Supplementary Note: Stepwise substitution of a computed minibinder against the regulatory protein RecX

The target was the regulatory protein RecX from an unclassified member of the Bacteroidota, and the sequence used may be a single domain of it.

Target sequence: MDKIIDEKEAIRRLSNICAKQEKSPNDILKKLRTWGFNSNDSKQILEKLQGSNFINDLRFASAYVNDKLKFNKWGKKKLAYMLSQNGIHSSVIADAIDSINQEDYEAIISEELRKKAKTIKSSNKREQEIKLMKFAESRGYEFEICRRLISL

Starting binder sequence: MSPERREYVDVMEENGDDLFEAAMHVRDPRRRERGLALAAEIDFLLDHPERLTPADVARLEQLVRIAEREYGVKPRRPRR

Predicted starting complex, target first:
Amino acid sequence: MDKIIDEKEAIRRLSNICAKQEKSPNDILKKLRTWGFNSNDSKQILEKLQGSNFINDLRFASAYVNDKLKFNKWGKKKLAYMLSQNGIHSSVIADAIDSINQEDYEAIISEELRKKAKTIKSSNKREQEIKLMKFAESRGYEFEICRRLISL
Amino acid sequence: MSPERREYVDVMEENGDDLFEAAMHVRDPRRRERGLALAAEIDFLLDHPERLTPADVARLEQLVRIAEREYGVKPRRPRR
Repeated sequence: MDKIIDEKEAIRRLSNICAKQEKSPNDILKKLRTWGFNSNDSKQILEKLQGSNFINDLRFASAYVNDKLKFNKWGKKKLAYMLSQNGIHSSVIADAIDSINQEDYEAIISEELRKKAKTIKSSNKREQEIKLMKFAESRGYEFEICRRLISL
Repeated sequence: MSPERREYVDVMEENGDDLFEAAMHVRDPRRRERGLALAAEIDFLLDHPERLTPADVARLEQLVRIAEREYGVKPRRPRR
């Protein structure tokens, strides 16, 4: 398939998009593929956008972490895996996640577990704890944190 | 956002969470990575729920079917 637009027009359009909202490397590569750019040309365009600071992977990852923790209540395990699926390098993921205040993070987990416990229909404590741990896994909460909080 | 759309979004977020959990238990690395990518696609489509198009909804429905067929995730459905 031939390219729909040339490289200069692609950079202009992507720069405008990135100015309005943080974008991951995979967001950019996906858009370039729809415009018909091959892998090598797409990689070079992505590098240009990164070099001109229209894309900054730590800036994206930090915004992502803040949004998903605040609104979706995702744990650090899920945040890390989903950032990886966005094309963010592991060292950048670690930096973004390390910025989370641990006390605030555990308070969110505690409240989410407390709320979930109220919705579980169970006649015995062991069954309830199993269901709570399954819920915690779906949110990506760390096992040791949840084990401590559930036993309270 | 309408109550029906909010319920739909909540249900699809739950389907995505269930797929994430199921994928995390897959031992084959290739199959696990695919399941996580599908869960990430559900999340991506739900980032702006006010702007869900019919094509986005069709893709979400397809992803739920894939999750059931390939990962054994029982689909959650909106209340009628």

No measured affinities support any statement about binding made here; the structures and the outcomes alike were computed, and both are predictions.

Step 1 was the substitution Glu33Arg, in the second helix of the binder. Its predicted outcome for engagement of the target was a loss relative to the starting design, which therefore remained the current lead. In that design, Glu33 made only marginal contact with Gln85, a residue on a target helix. With arginine in its place, the modelling did not settle on a reliable placement of the binder, so no new contacts could be read. The substitution exchanged a negative side chain for a longer, positive one, and the change of charge may have been unwelcome on a target surface that carries several lysines. The slight original contact does not by itself account for the result.

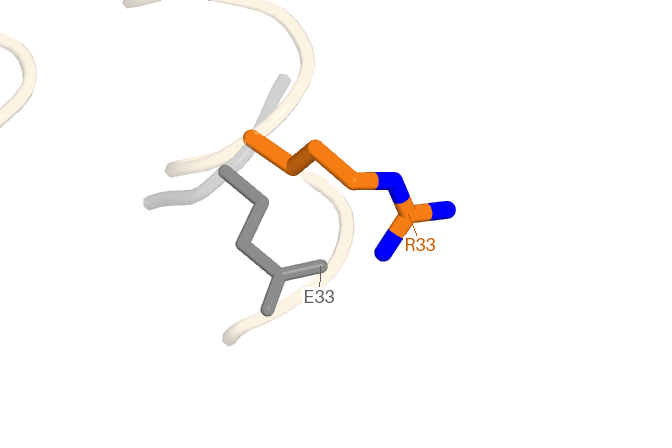
Close-up of Glu33Arg in the binder, with the old side chain in gray, the new one in orange and target residues in blue; no target residue is close enough to be drawn. Each close-up shows one of several predicted models, with close polar atoms joined by dashes; only those that persist from model to model count as bonds in the text.

Step 2 placed a different residue at the same position, Glu33Leu. It was evaluated for its effect on binding to the target, and the computed call was unfavorable; the starting design was still the current lead. Again the marginal contact between Glu33 and the target's Gln85 was the only one at stake, and again the variant gave no dependable pose from which to read a replacement. Leucine is neutral and hydrophobic, whereas arginine is positive and polar. What the two variants shared was the absence of the glutamate's negative charge, so that charge may matter here, although the contacts do not show how.

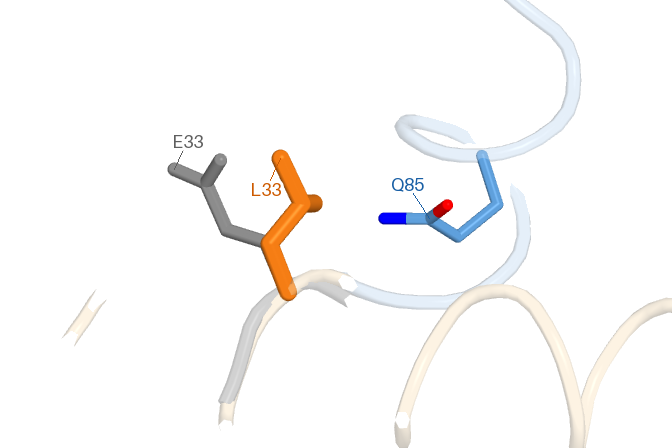
Close-up of Glu33Leu in the binder, laid onto the pose of the earlier design, with the target's Gln85 drawn.

Step 3 was Asp43Phe, also in the second helix. Introducing it gave a large predicted improvement in binding, and the variant became the current lead. In the starting design, Asp43 formed a hydrogen bond to the target's Tyr64 and a salt bridge with its Lys68, and it lay against Trp74. Phe43 gave up both polar interactions and instead packed against Trp74, Lys78 and Met82 of the target. The likely reason is that a large aromatic side chain suits a patch containing a tryptophan and a methionine better than a small charged one does. The binder also shifted in its modelled pose: Ala40 moved from Gln85 to Met82, the neighboring Phe44 came to pack on Met82 and Gln85, and Met24 lost its packing on Tyr81. Part of the gain may therefore have come from the new placement rather than from the phenylalanine alone.

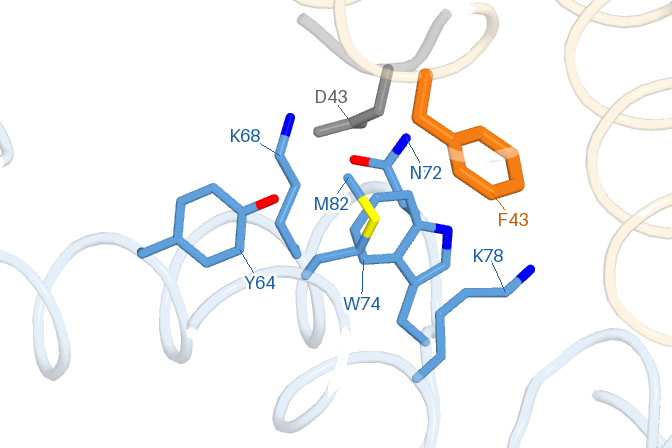
Close-up of Asp43Phe in the binder, with the target's Tyr64, Lys68, Asn72, Trp74, Lys78 and Met82 drawn.

Step 4 was Phe44Gln, at the residue next to the new phenylalanine. Against the target, the variant was predicted to perform better than the current lead, and it took over that role. Phe44 had packed on the target's Met82 and Gln85, while Gln44 made only light contact with the same two residues. The direct contact at this position thus became weaker, not stronger. Elsewhere, the binder's Glu33 came to pack on the target's Tyr81, and the backbone of Ala37 formed a hydrogen bond to that tyrosine. A polar side chain may simply be better tolerated than a bulky aromatic one beside Gln85, but the contacts do not establish whether this or the gains around Tyr81 lay behind the result.

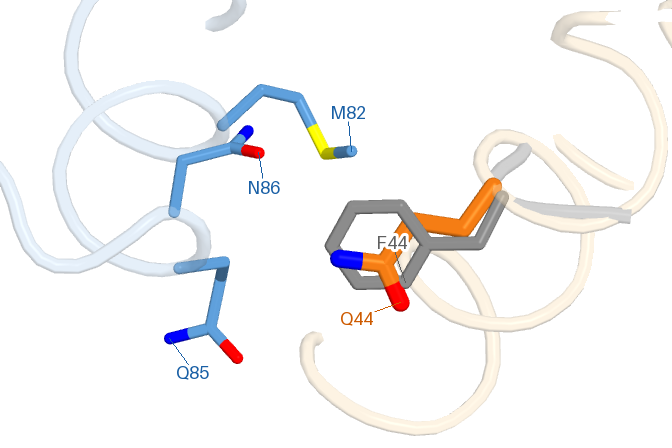
Close-up of Phe44Gln in the binder, with the target's Met82, Gln85 and Asn86 drawn.

Step 5 was Asp17Gln, in the first helix. With this substitution in the binder, predicted affinity for the target fell sharply, and the current lead was retained. Asp17 formed salt bridges with two positively charged target residues, Lys78 and Arg139, and packed on Ser138. No trustworthy pose was obtained with glutamine, so its contacts are unknown. Glutamine is polar but uncharged, and it could not have replaced the salt bridges; the loss of the negative charge is the probable cause of the decline.

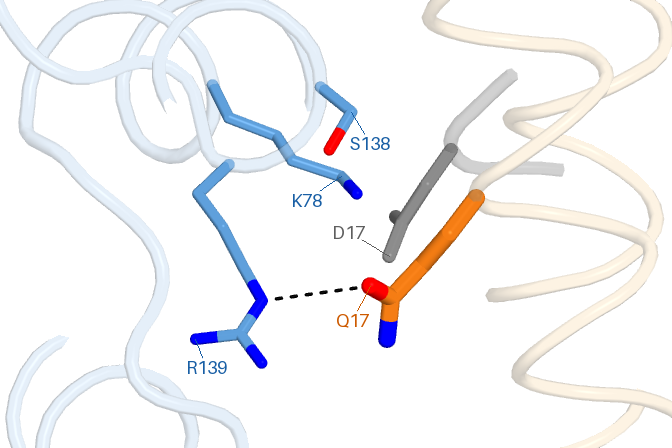
Close-up of Asp17Gln in the binder, with the target's Lys78, Ser138 and Arg139 drawn.

Step 6 returned to position 44 with Gln44Ser. The predicted outcome for engagement of the target was a loss, and the current lead kept its glutamine. Gln44 had touched the target's Met82 and Gln85 only lightly, and Ser44 held no lasting contact with the target at all. Serine is also polar but considerably shorter, so reduced reach is a reasonable explanation. Taken with step 4, the computed ranking at this position placed glutamine ahead of both the bulkier phenylalanine and the smaller serine.

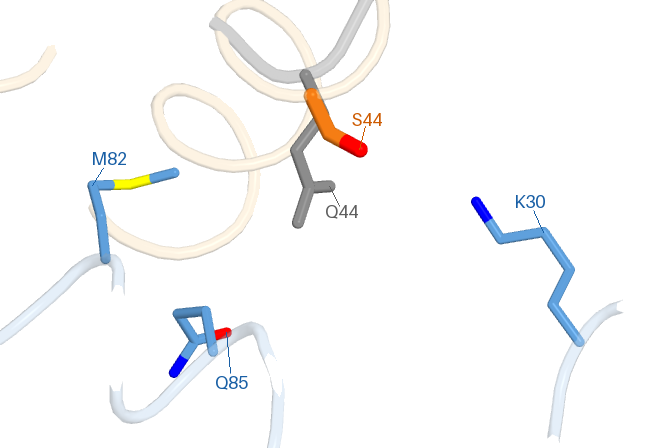
Close-up of Gln44Ser in the binder, with the target's Lys30, Met82 and Gln85 drawn.

Step 7 was Met24Gln, in the first helix. It was evaluated for its effect on binding to the target, and the computed call was favorable; the variant became the current lead. Since the shift in pose at step 3, Met24 had made no more than a glancing contact with the target's Lys77. The side chain of Gln24 instead formed a hydrogen bond to the backbone of the target's Glu137. The gain probably reflects the exchange of a hydrophobic side chain with little to pack against for a polar one able to form a hydrogen bond.

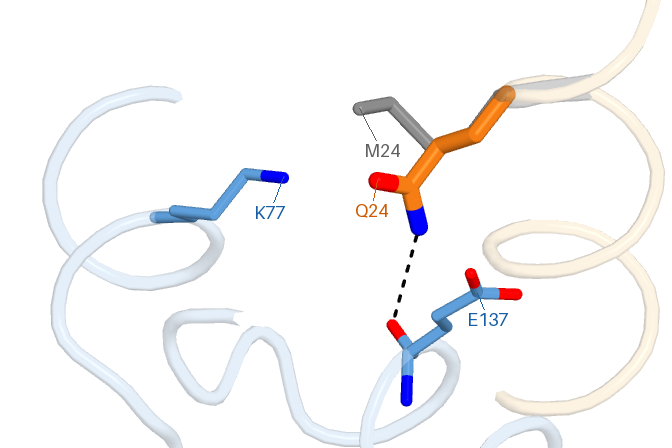
Close-up of Met24Gln in the binder, with the target's Lys77 and Glu137 drawn.

Step 8 was Glu13Arg, near the start of the interface on the first helix. Introducing it produced no predicted shift in binding, and the current lead stood. Glu13 had hydrogen bonds to Asn72 and Trp74 of the target, whereas Arg13 made only faint contact with Asn72. Losing those bonds, and reversing the charge, had no visible cost in the prediction, which suggests that the glutamate's contacts contributed little.

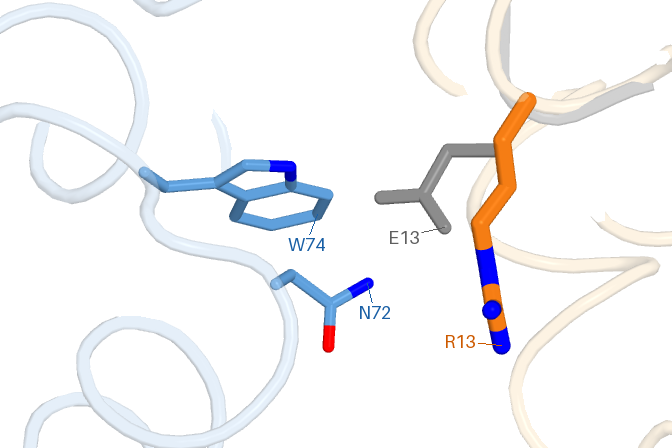
Close-up of Glu13Arg in the binder, with the target's Asn72 and Trp74 drawn.

Step 9 was Ala37Gln, in the second helix. Against the target, the variant was predicted to perform on par with the current lead, which was not replaced. The contact at this position was a hydrogen bond from the binder's backbone to the target's Tyr81, and it was present both before and after the substitution. Because that bond does not involve the side chain, its survival is consistent with the unchanged outcome. The longer, polar glutamine gained no recorded contact of its own.

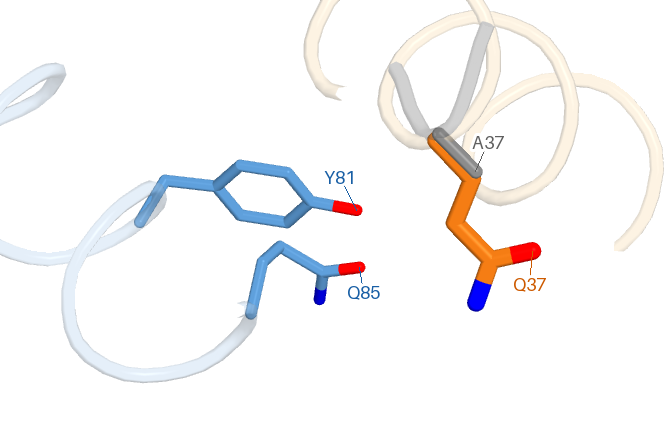
Close-up of Ala37Gln in the binder, with the target's Tyr81 and Gln85 drawn.

Step 10 was Arg30Glu, near the beginning of the second helix. With this substitution in the binder, predicted affinity for the target held, and the current lead was kept. Neither Arg30 nor Glu30 maintained a contact with the target, so even a full reversal of charge had little to act on directly. Two contacts appeared elsewhere in the model, a hydrogen bond between Gln24 and the target's Lys77 and packing of Ala40 on Tyr81, but they brought no predicted benefit.

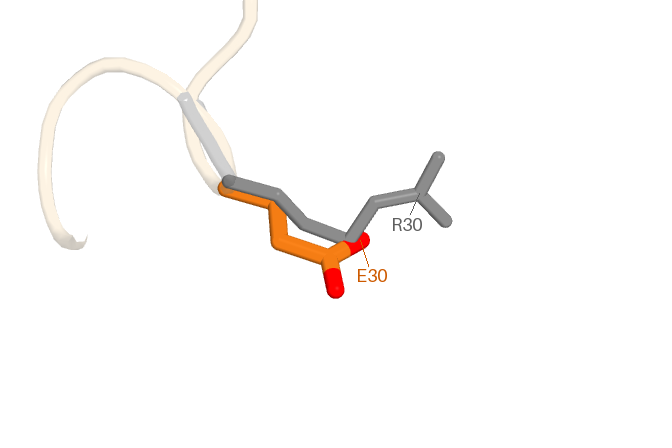
Close-up of Arg30Glu in the binder; no target residue is close enough to be drawn.

Step 11 was Val57Ile, in the third helix. Its predicted outcome for engagement of the target was no change, and the current lead remained as it was. Neither the valine nor the isoleucine held a contact with the target. The two side chains are both hydrophobic and differ by a single carbon, so a small effect away from the interface is unsurprising.

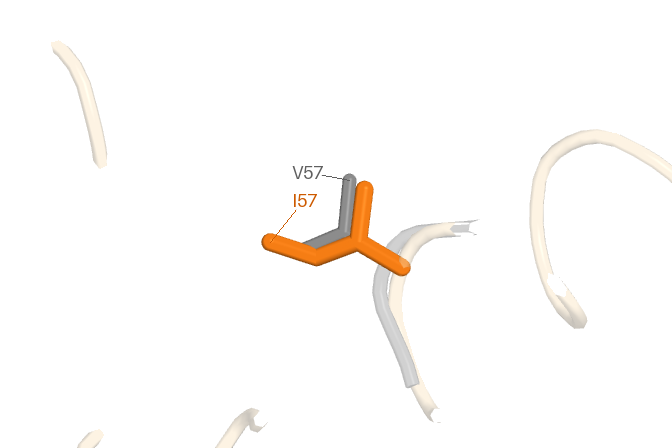
Close-up of Val57Ile in the binder; no target residue is close enough to be drawn.

Step 12 was Gln62Glu, also in the third helix. It was evaluated for its effect on binding to the target, and the computed call was neutral, leaving the current lead in place. The substitution added a negative charge to a side chain of nearly the same size. No steady contact with the target existed before or after, and the distance from the interface probably explains why the charge made no difference.

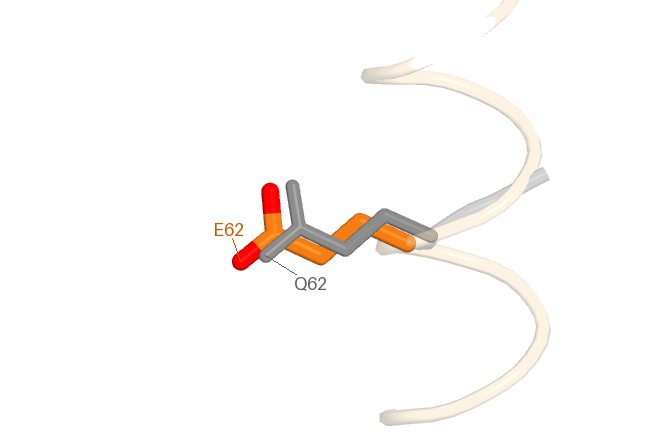
Close-up of Gln62Glu in the binder; no target residue is close enough to be drawn.

Step 13 was Glu13Ser, at the position examined in step 8. Introducing it gave no predicted shift in binding, and the current lead was unchanged. The hydrogen bonds from Glu13 to the target's Asn72 and Trp74 disappeared, and the short serine formed no stable contact in their place. The model also lost the salt bridge between the binder's Asp17 and the target's Arg139. That the prediction held despite these losses again suggests that the contacts of Glu13 were dispensable.

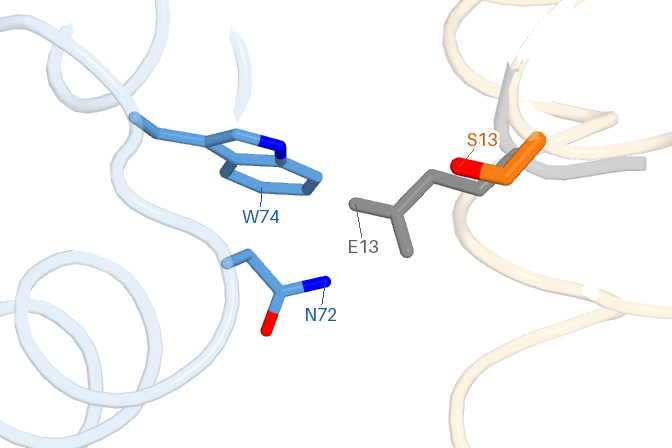
Close-up of Glu13Ser in the binder, with the target's Asn72 and Trp74 drawn.

Step 14 was Phe43Arg, at the position first altered in step 3. Against the target, the variant was predicted to perform far worse than the current lead, which was retained. Phe43 packed on the target's Trp74, Lys78 and Met82. Arginine left the model without a credible pose, so no substitute contacts could be assigned. A positive side chain would have lost the aromatic packing and been placed close to a lysine, and this combination probably accounts for the decline.

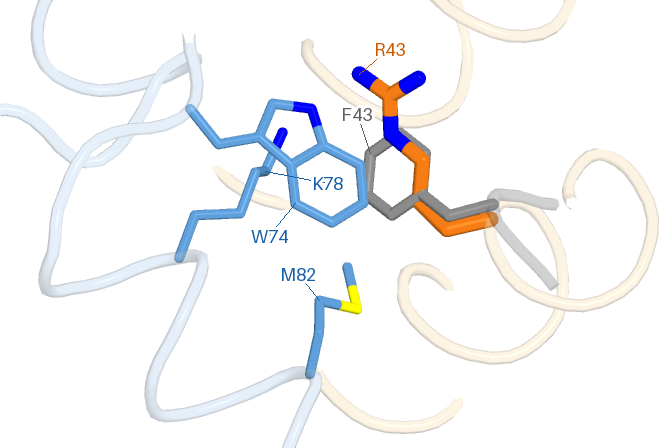
Close-up of Phe43Arg in the binder, with the target's Trp74, Lys78 and Met82 drawn.

Step 15 was Asp17Val, in the first helix. With this substitution in the binder, predicted affinity for the target fell steeply, and the current lead was kept. The aspartate's salt bridges with Lys78 and Arg139 of the target, and its packing on Ser138, were the contacts at risk; the valine variant yielded no pose firm enough to show what followed. Valine is uncharged and hydrophobic. As with glutamine in step 5, it could not pair with the two positive target residues, and the shared lack of charge is the simplest explanation for both results.

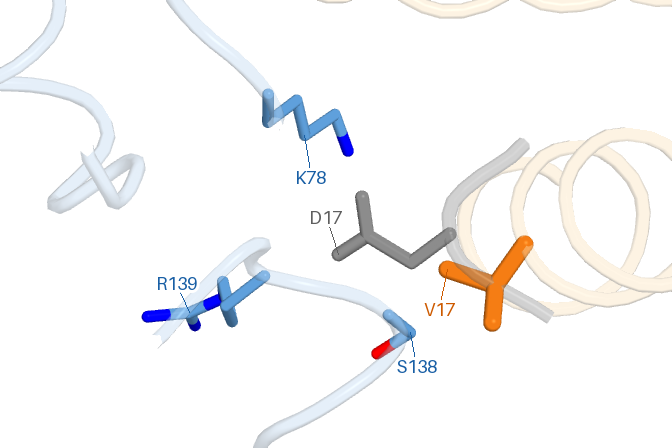
Close-up of Asp17Val in the binder, with the target's Lys78, Ser138 and Arg139 drawn.

Step 16 was Glu21Asp, one helical turn further along the first helix. The predicted outcome for engagement of the target was a large loss, and the current lead was not replaced. Glu21 packed on the target's Lys134, Glu137 and Ser138, with its negative charge lying uncomfortably near that of Glu137. Asp21 formed a salt bridge with Lys134 and still packed on Ser138, but its packing on Glu137 was gone and the proximity of like charges persisted. The salt bridge between the binder's Asp17 and the target's Arg139 was also lost. The shorter side chain may have filled this site less well, though the contacts do not fully explain so large a decline.

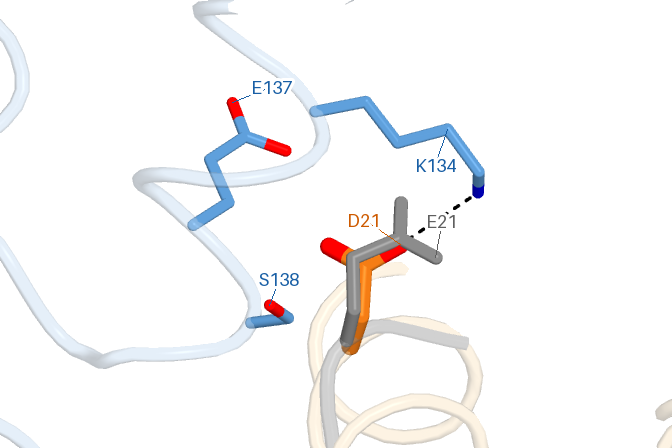
Close-up of Glu21Asp in the binder, with the target's Lys134, Glu137 and Ser138 drawn.

Step 17 was Glu13Asp. It was evaluated for its effect on binding to the target, and the computed call was neutral; the current lead stood. Aspartate kept the negative charge but was shorter, and it held no steady contact with the target, so the hydrogen bonds to Asn72 and Trp74 were lost. Elsewhere, Ala40 gained packing on the target's Tyr81, while Asp17 lost its salt bridge with Arg139. Arginine, serine and aspartate had now all left the prediction unchanged at position 13, which points to a tolerant site.

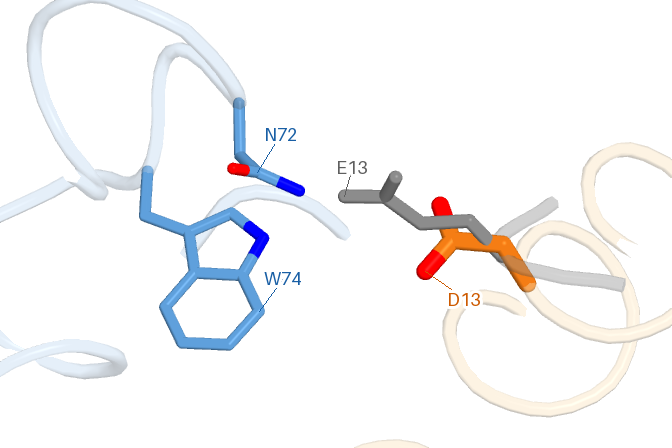
Close-up of Glu13Asp in the binder, with the target's Asn72 and Trp74 drawn.

The overall best design was the lead established at step 7, which combined Asp43Phe, Phe44Gln and Met24Gln. It was predicted to bind far better than the starting design.

Final binder sequence: MSPERREYVDVMEENGDDLFEAAQHVRDPRRRERGLALAAEIFQLLDHPERLTPADVARLEQLVRIAEREYGVKPRRPRR

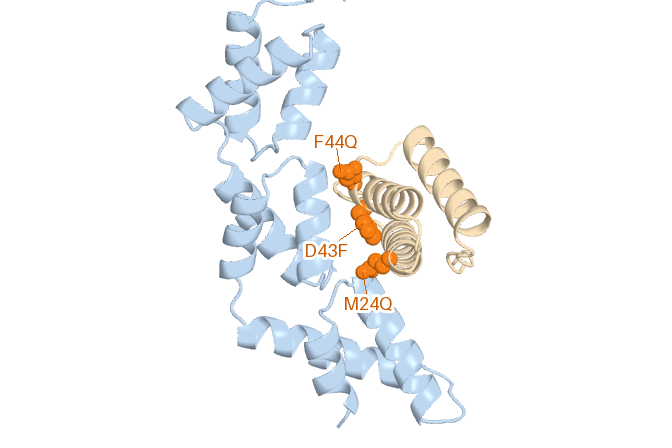
The whole final complex, with the target in pale blue, the binder in pale orange and the side chains that differ from the starting design shown as orange spheres.

Taken together, the predictions favor a binder that presents two helices to this target, with a distinct kind of side chain at each main position. Position 43 calls for a large aromatic residue against Trp74, Lys78 and Met82: phenylalanine was predicted to be far better than aspartate, and arginine far worse than phenylalanine. Position 17 calls for a negative charge facing Lys78 and Arg139, since neither a neutral polar nor a hydrophobic replacement was tolerated in the predictions. At position 21 the predictions favor glutamate over the shorter aspartate, although the reason is less certain.

At positions 24 and 44 the predictions favor glutamine. At 24 it offers a hydrogen bond to the backbone of Glu137; at 44 it ranked above both phenylalanine and serine, for reasons the contacts only partly show. Glutamate is the safer choice at position 33, where arginine and leucine were both unfavorable, but those variants were examined only in the starting design. Positions 13, 30, 37, 57 and 62 accepted the substitutions tried without a predicted change, so they offer room for other design needs. The features to avoid are a positive charge at position 43, the loss of the negative charge at position 17, and the assumption that every modelled hydrogen bond matters: those of Glu13 were lost repeatedly at no predicted cost.